Minibinder design against a DUF5666 domain-containing protein

Target sequence: MNSIFGKLARRSALASAMSLAVLMSVGVAQAADAPAQRVGVRGEITALEGDALKVHTLGNEEVTVGLTKDTQVRGVTLARISDIKPGSYIGTAAMPGPDGTLTAMEVHVFPPEMAGTGDGHRPFDLAPGSSMTNGRVGELKVANGRTLTLSYKGGEKTVVVPENVPVVNLVPGDRSLLKPGVKVALFAVPEVDGRLTALGISAGENGVKPPM

Starting binder sequence: DDEEEVYEEVRSMSKEQLIAEIKNLLSPFRGQMRKEAFALLDKFSKGLTAEELQEKVVGIMKSVVENNPGLSPEHLEFNLAIATYNYMAYGND

The two are predicted to dock like this:
Amino acid sequence: MNSIFGKLARRSALASAMSLAVLMSVGVAQAADAPAQRVGVRGEITALEGDALKVHTLGNEEVTVGLTKDTQVRGVTLARISDIKPGSYIGTAAMPGPDGTLTAMEVHVFPPEMAGTGDGHRPFDLAPGSSMTNGRVGELKVANGRTLTLSYKGGEKTVVVPENVPVVNLVPGDRSLLKPGVKVALFAVPEVDGRLTALGISAGENGVKPPM
Amino acid sequence: DDEEEVYEEVRSMSKEQLIAEIKNLLSPFRGQMRKEAFALLDKFSKGLTAEELQEKVVGIMKSVVENNPGLSPEHLEFNLAIATYNYMAYGND
Repeated sequence: MNSIFGKLARRSALASAMSLAVLMSVGVAQAADAPAQRVGVRGEITALEGDALKVHTLGNEEVTVGLTKDTQVRGVTLARISDIKPGSYIGTAAMPGPDGTLTAMEVHVFPPEMAGTGDGHRPFDLAPGSSMTNGRVGELKVANGRTLTLSYKGGEKTVVVPENVPVVNLVPGDRSLLKPGVKVALFAVPEVDGRLTALGISAGENGVKPPM
Repeated sequence: DDEEEVYEEVRSMSKEQLIAEIKNLLSPFRGQMRKEAFALLDKFSKGLTAEELQEKVVGIMKSVVENNPGLSPEHLEFNLAIATYNYMAYGND
């Protein structure tokens, strides 16, 4: 049975057979694997009790994540793709696109003092082939300004940012942002006993929902 | 044209049919993201009429098709899944 989305994809591809050639860039995907597995937690803070951050996840689960002195906390504010310029330092969670490009699921802009954070292209365990890429924007391509070249140590990627993809700024923050009701996206490592320890937390300001 | 026939087919679907189609679209996601995608779908679709859900789905489809000319069917379907997830998680009110 053909799904309606699959039918659209097949019919759109046939219709595009007469359309413009897609500009492709050849990227070398180097597997710069992080050795530790990371767990993404996304949701709303219900409590912070000492170092125990309680989160009601988007999956309707209650999760406790431990904070340490090394846990980095950043604020998140809304941005627009037009705020990204050549030289901006950004990160993007993405899926493979056509011809070796990436299609963004979200884009986050680092403040200048954090440029270089997590530089590179690595697997991201959200779906088969997902990645996280952090790098400098080289050029905004195409007329709508939504295709960009992202350069990092070891390579370069062409990234397409669809119109419905969230674009945000990361801003300096600390634990004072971690209050009940605040929306968060964070990465944690599981301990041997199953507890989670937070590495970095993105906390939405003024009701913003951090994308990743 | 061929895409318009798909959009009209969506406009004839029941809410339950559309929810099933979206679940199928999101099924390649793994682990926590899959759980989150299905929870978001339940929340997103709650309180919508069939017509409202039809219009939102058609809107996502048009946006993805218009912004991604020349994609293979497999890549376009992945982009549809990503766009739907992002719309449900971060979309306009």

All structures and effects described here are computational predictions, and none has been measured in an experiment.

The first variant changes binder Glu36 to Leu and Tyr87 to Trp, and predicted affinity rises sharply. Glu36 forms a salt bridge with target Arg42, whereas Leu36, in a shifted pose, lies against target Thr57, Glu61 and Val63. Trp87 only grazes target Asp125 and Pro128. A nonpolar side chain may suit the surface around Val63, though neither replacement is tested alone. This variant becomes the incumbent, the best design so far and the basis for further replacements.

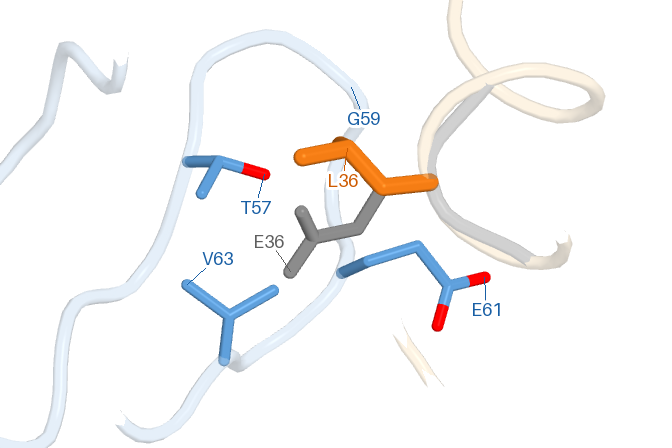
Glu36 to Leu near target Thr57, Glu61 and Val63, with the old binder overlaid on the new pose (old side chain gray, new orange, target residues blue). Only one of the repeated predictions is pictured each time, with dashes for its possible hydrogen bonds; the text follows the consensus of the predictions, so the two can differ.

With Glu3 to Val, Ser63 to Trp and Asn86 to His, predicted binding is much weaker. No reliable pose emerges, so any explanation rests on the incumbent. There, Asn86 hydrogen bonds to target Asp125 and the backbone of Arg38 and Gly40, a network that a histidine ring may fit poorly.

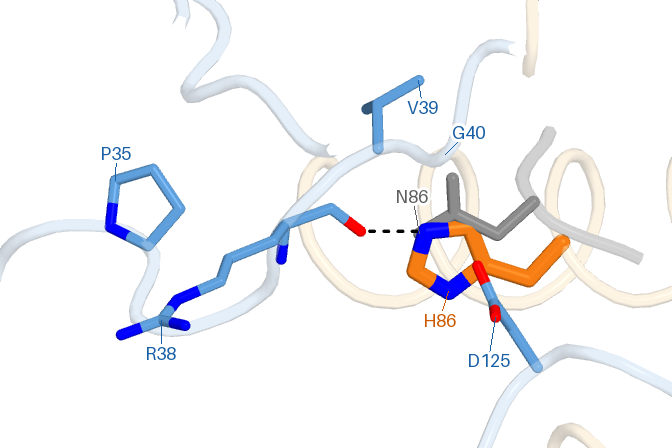
Asn86 to His near target Arg38, Gly40 and Asp125.

Combining Leu36 to Tyr, Val65 to Pro and Glu77 to Asp is predicted to diminish binding greatly. The model cannot place this binder with confidence. Tyrosine may crowd the leucine's site, and proline could disrupt the helix where Val65 meets target Leu8 and Ser12.

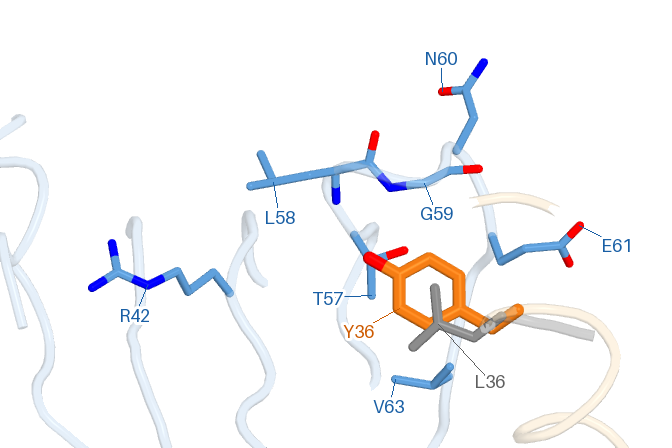
Leu36 to Tyr, overlaid on the earlier pose, near target Thr57, Glu61 and Val63.

For Lys35 to Tyr with Leu36 to Ser, the predicted effect is strongly negative. The pose is again uncertain. Lys35 makes little contact, so the likelier cause is that small, polar serine cannot cover target Thr57 and Val63 as leucine does.

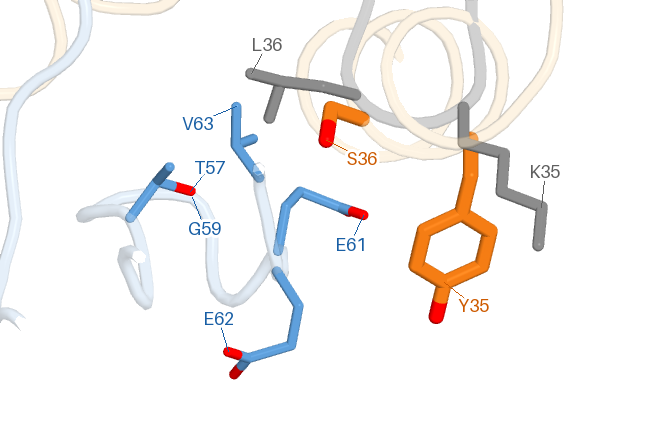
Leu36 to Ser and Lys35 to Tyr near target Thr57, Glu61 and Val63.

Predicted affinity falls steeply with Val57 to Lys and Asn92 to Thr. Lys57 still touches target Phe5, but binder Met61 loses target Ile4 and binder Leu80 loses Phe5. Position 92 has no stable contact either way, which suggests that the charge disturbs this hydrophobic cluster.

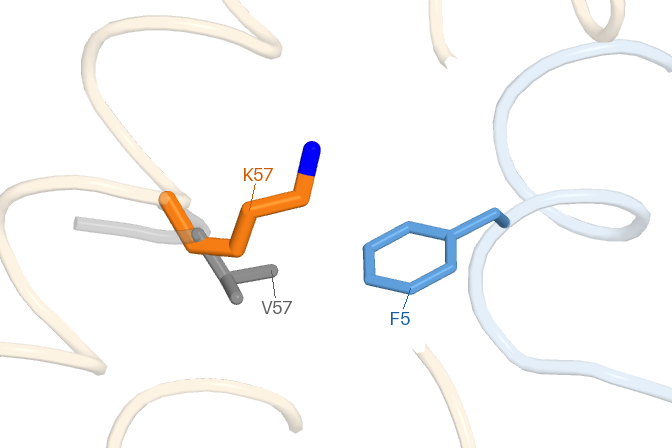
Val57 to Lys beside target Phe5.

The next variant takes Glu3 to Ile, Gly59 to Gln and Ile60 to Tyr, and predicted binding is weaker. The pose shifts, with Ile3 meeting target Arg11 in place of Leu8 and Tyr60 reaching target Phe5. Binder Tyr7 and Glu21 lose their packing on that same target helix, perhaps outweighing the gains.

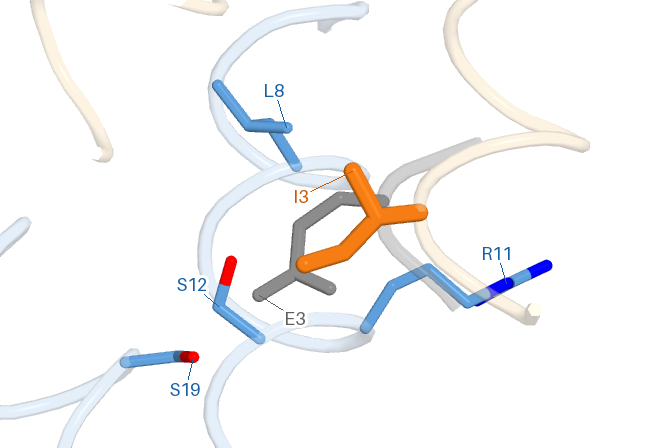
Glu3 to Ile near target Leu8, Arg11 and Ser12, with the old binder overlaid on the new pose.

Changing Leu25 to Thr, Gln32 to Met and Asn92 to Ser has a large negative predicted effect. There is no dependable pose to inspect. Threonine offers target Phe5 less nonpolar surface, and methionine lacks the amide with which Gln32 can hydrogen bond to the target backbone at Thr64.

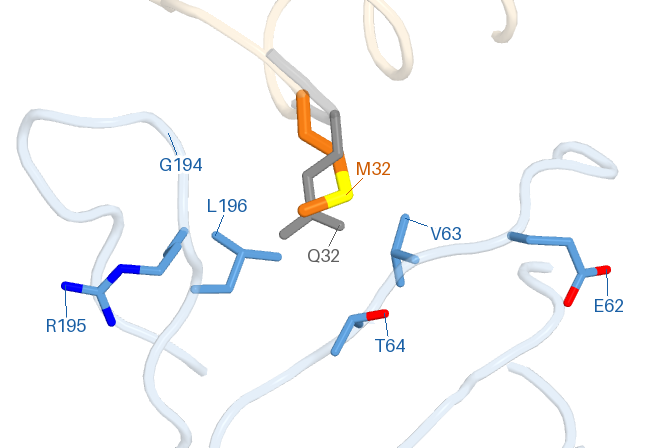
Gln32 to Met near target Val63, Thr64 and Gly194.

Predicted binding is far weaker with Leu36 to Phe, Leu40 to Asn and Tyr85 to Glu. The placement is unreliable, and all three positions carry contacts in the incumbent. Leu36 rests on target Val63, Leu40 on Leu58 and Gly59, and Tyr85 on Val39, so added bulk or added polarity could be responsible.

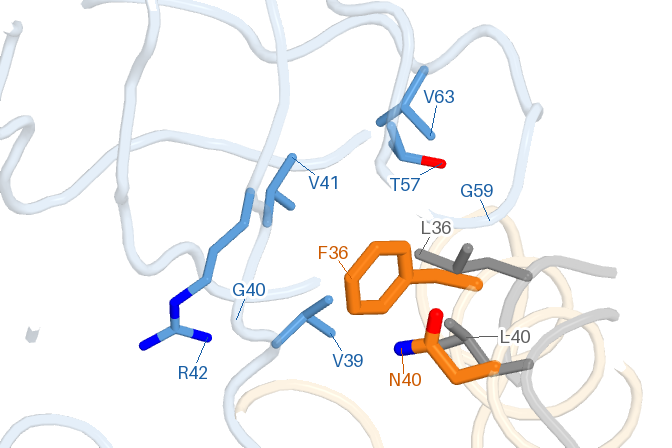
Leu36 to Phe and Leu40 to Asn near target Thr57, Gly59 and Val63.

Gln32 to Glu, on its own, is predicted to boost binding. Glu32 keeps the hydrogen bond to the backbone of target Thr64, trades packing on Val63 for Leu196, and bonds backbone to backbone with Gly194. Neighboring binder Met33 gains contacts with target Pro190 and Gly194. The carboxylate, a good hydrogen bond acceptor of glutamine's length, may seat this segment more closely. The incumbent now includes Glu32.

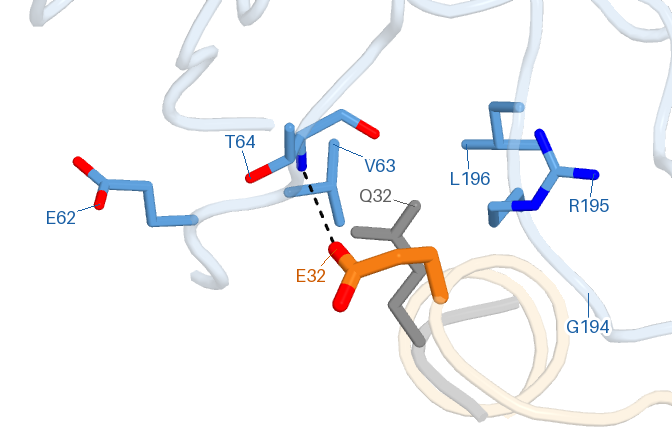
Gln32 to Glu near target Thr64, Gly194 and Leu196.

When Glu32 to Thr accompanies Leu71 to Gly, predicted affinity falls a long way. No trustworthy pose results. Threonine is probably too short to reach target Thr64, while glycine may loosen a binder loop that only brushes the target.

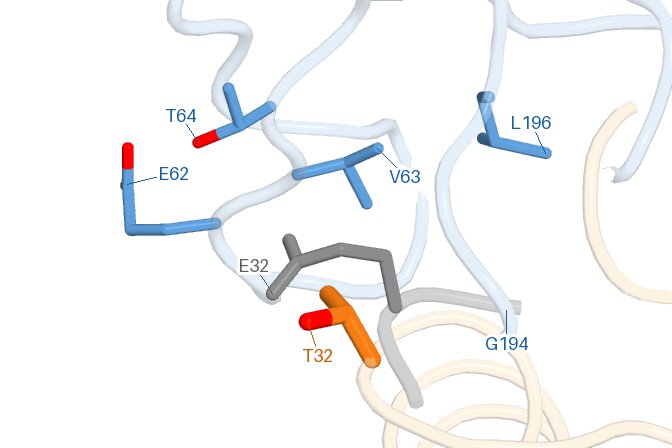
Glu32 to Thr near target Thr64, Gly194 and Leu196.

Glu32 to Asp, Met33 to Trp and Leu80 to Glu together make predicted binding much weaker. The complex is too uncertain to read. Aspartate shortens the reach to target Thr64, tryptophan may overfill the space between target Val39, Pro190 and Leu196, and Glu80 brings charge to a position that covers target Phe5 and Leu8.

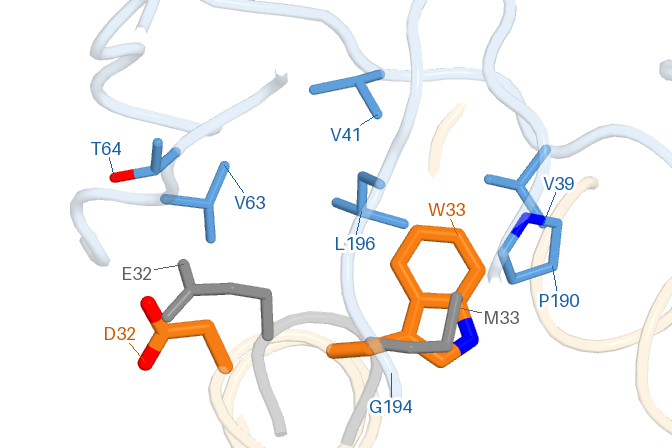
Met33 to Trp and Glu32 to Asp, overlaid on the earlier pose, near target Val39, Thr64, Pro190 and Leu196.

With Asn24 to Lys, Val57 to Ile and His75 to Gln, predicted affinity rises. Asn24 hardly reaches target Ser3, but the longer Lys24 lies along Met1 and Ser3 and hydrogen bonds to the Asn2 backbone. Ile57 keeps a nonpolar contact with target Phe5, while Gln75 gives up the histidine's contact with target Ala34. Their separate contributions are unknown, and all three pass into the new incumbent.

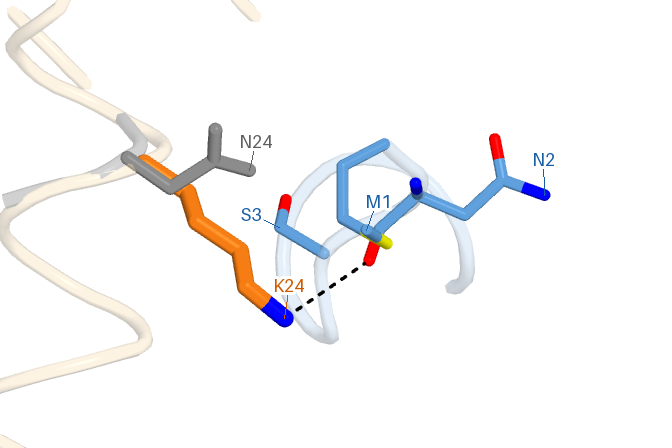
Asn24 to Lys near target Met1, Asn2 and Ser3.

The single replacement Leu40 to Ile has a negative predicted effect. Leucine packs against target Leu58 and Gly59, whereas isoleucine only skims Gly59. The two are equal in size, so branching nearer the backbone probably gives the poorer fit.

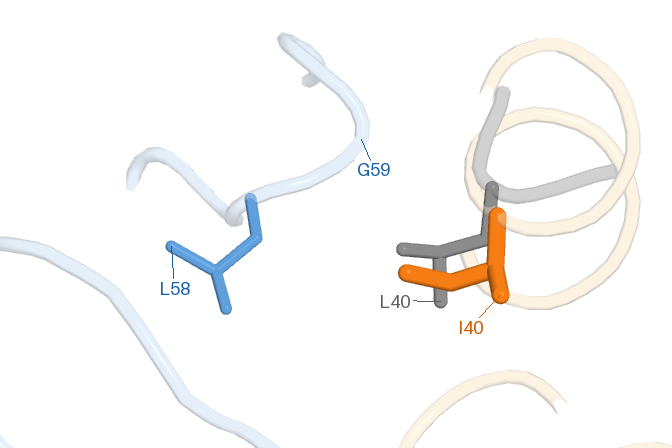
Leu40 to Ile near target Leu58 and Gly59.

A variant with Tyr7 to Phe, Glu9 to Tyr and Met33 to Ile is predicted to diminish binding substantially. Phe7 retains the contact with target Leu8, but Tyr9 forfeits the salt bridge to target Lys7. Ile33 keeps only target Val39, losing Pro190, Gly194 and Leu196. Either loss could account for the result.

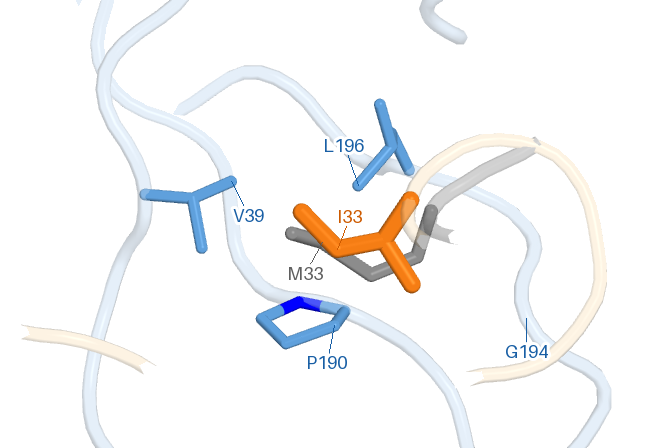
Met33 to Ile near target Val39, Pro190, Gly194 and Leu196.

Predicted affinity falls sharply for Leu76 to Asn alone. Leucine covers target Ala9 and Ala13. Asparagine still touches Ala9 and hydrogen bonds to its backbone, but loses Ala13, and binder Pro73 comes off Ala9. The new bond apparently cannot make up for the lost hydrophobic packing.

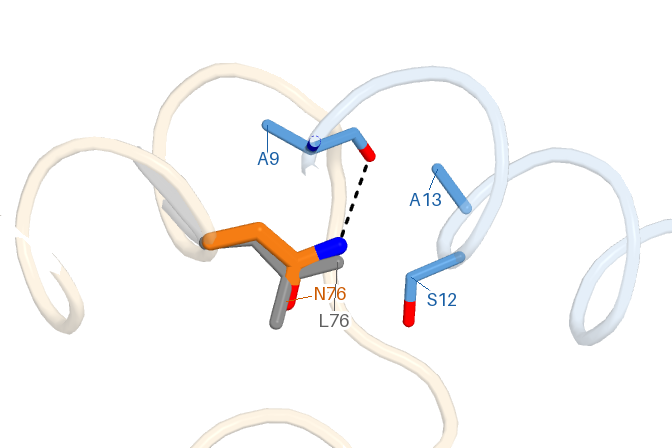
Leu76 to Asn near target Ala9, Ser12 and Ala13.

Pairing Arg30 to Tyr with Tyr90 to Phe leaves predicted binding far weaker. No convincing pose is found. In the incumbent, Arg30 makes only glancing contact, and Tyr90 packs on target Arg42, Met105 and Ala127 while bonding to Arg42 through its own backbone. Phenylalanine could do likewise, so the contacts leave this result unexplained.

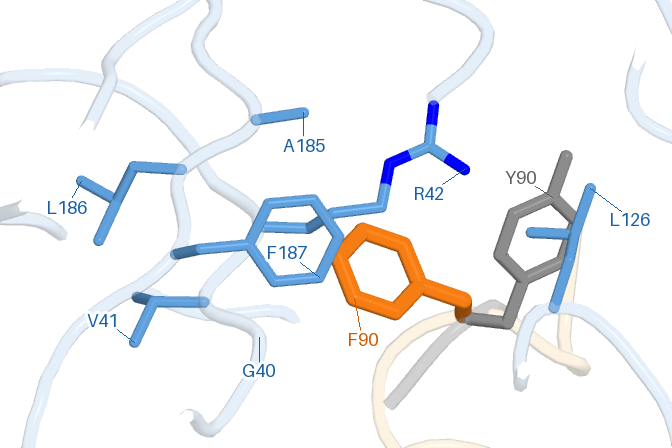
Tyr90 to Phe near target Gly40, Arg42 and Leu126.

The predicted effect of Leu76 to Ala, Glu77 to Gln and Tyr85 to Lys is strongly negative. The pose is unresolved. Alanine would cover less of target Ala9 and Ala13, and lysine lacks the ring and hydroxyl that suit target Val39 and the Gly40 backbone.

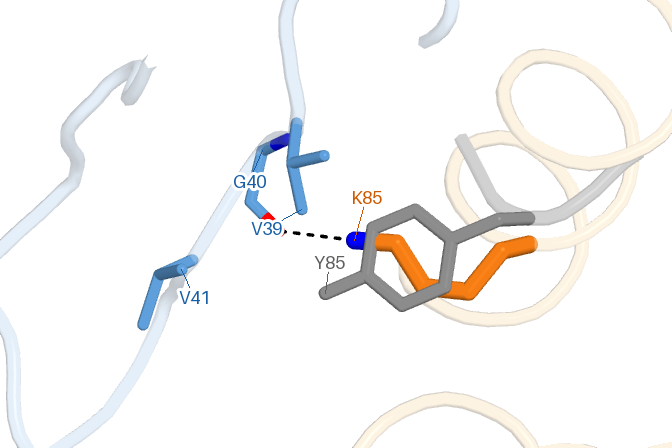
Tyr85 to Lys near target Val39, Gly40 and Val41.

Ala39 to Glu with Tyr85 to Lys is predicted to diminish binding markedly. Here too the placement is uncertain. Binder Ala39 sits against target Gly59 and Glu61, where glutamate could meet both crowding and repulsion. Tyr85 may matter as well, but it is never replaced alone.

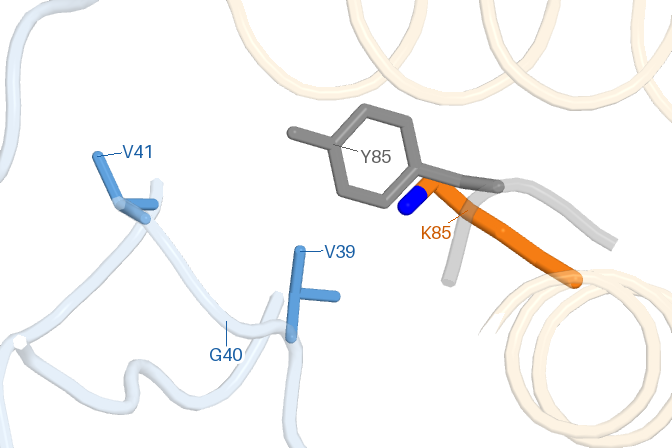
Tyr85 to Lys beside the target strand from Val39 to Val41.

The best design overall carries Asn24 to Lys, Gln32 to Glu, Glu36 to Leu, Val57 to Ile, His75 to Gln and Tyr87 to Trp. Its predicted binding is much stronger than the starting binder's, and its interface is modelled with confidence.

Final binder sequence: DDEEEVYEEVRSMSKEQLIAEIKKLLSPFRGEMRKLAFALLDKFSKGLTAEELQEKIVGIMKSVVENNPGLSPEQLEFNLAIATYNWMAYGND

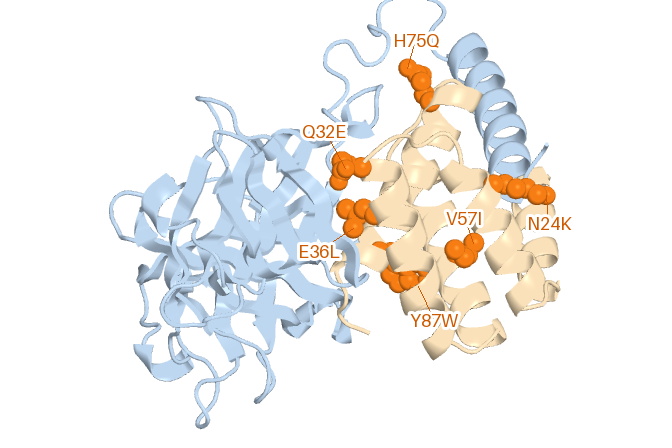
The final complex, with the target pale blue, the binder pale orange and the side chains that differ from the start as orange spheres.

Along the target's N-terminal helix, the predictions favor hydrophobic cover: binder Leu25, Ile57, Met61 and Leu80 around target Phe5, and binder Leu76 over target Ala9 and Ala13. Polar partners belong at the edges, where binder Glu5 and Glu9 pair with target Arg11 and Lys7, and binder Lys24 reaches the target's N-terminus.

On the target's strands and loops, the predictions favor binder glutamate at 32 for the backbone hydrogen bond to Thr64, flexible methionine at 33, and leucine at 36 and 40. Binder Tyr85, Asn86 and Tyr90 add packing and hydrogen bonds along target Arg38 to Arg42. The support is most direct for Glu32, Leu40 and Leu76, each examined in a single replacement. The predictions argue against polar or charged side chains in the hydrophobic patches, shorter ones at 32, aromatics at 36, and isoleucine at 40.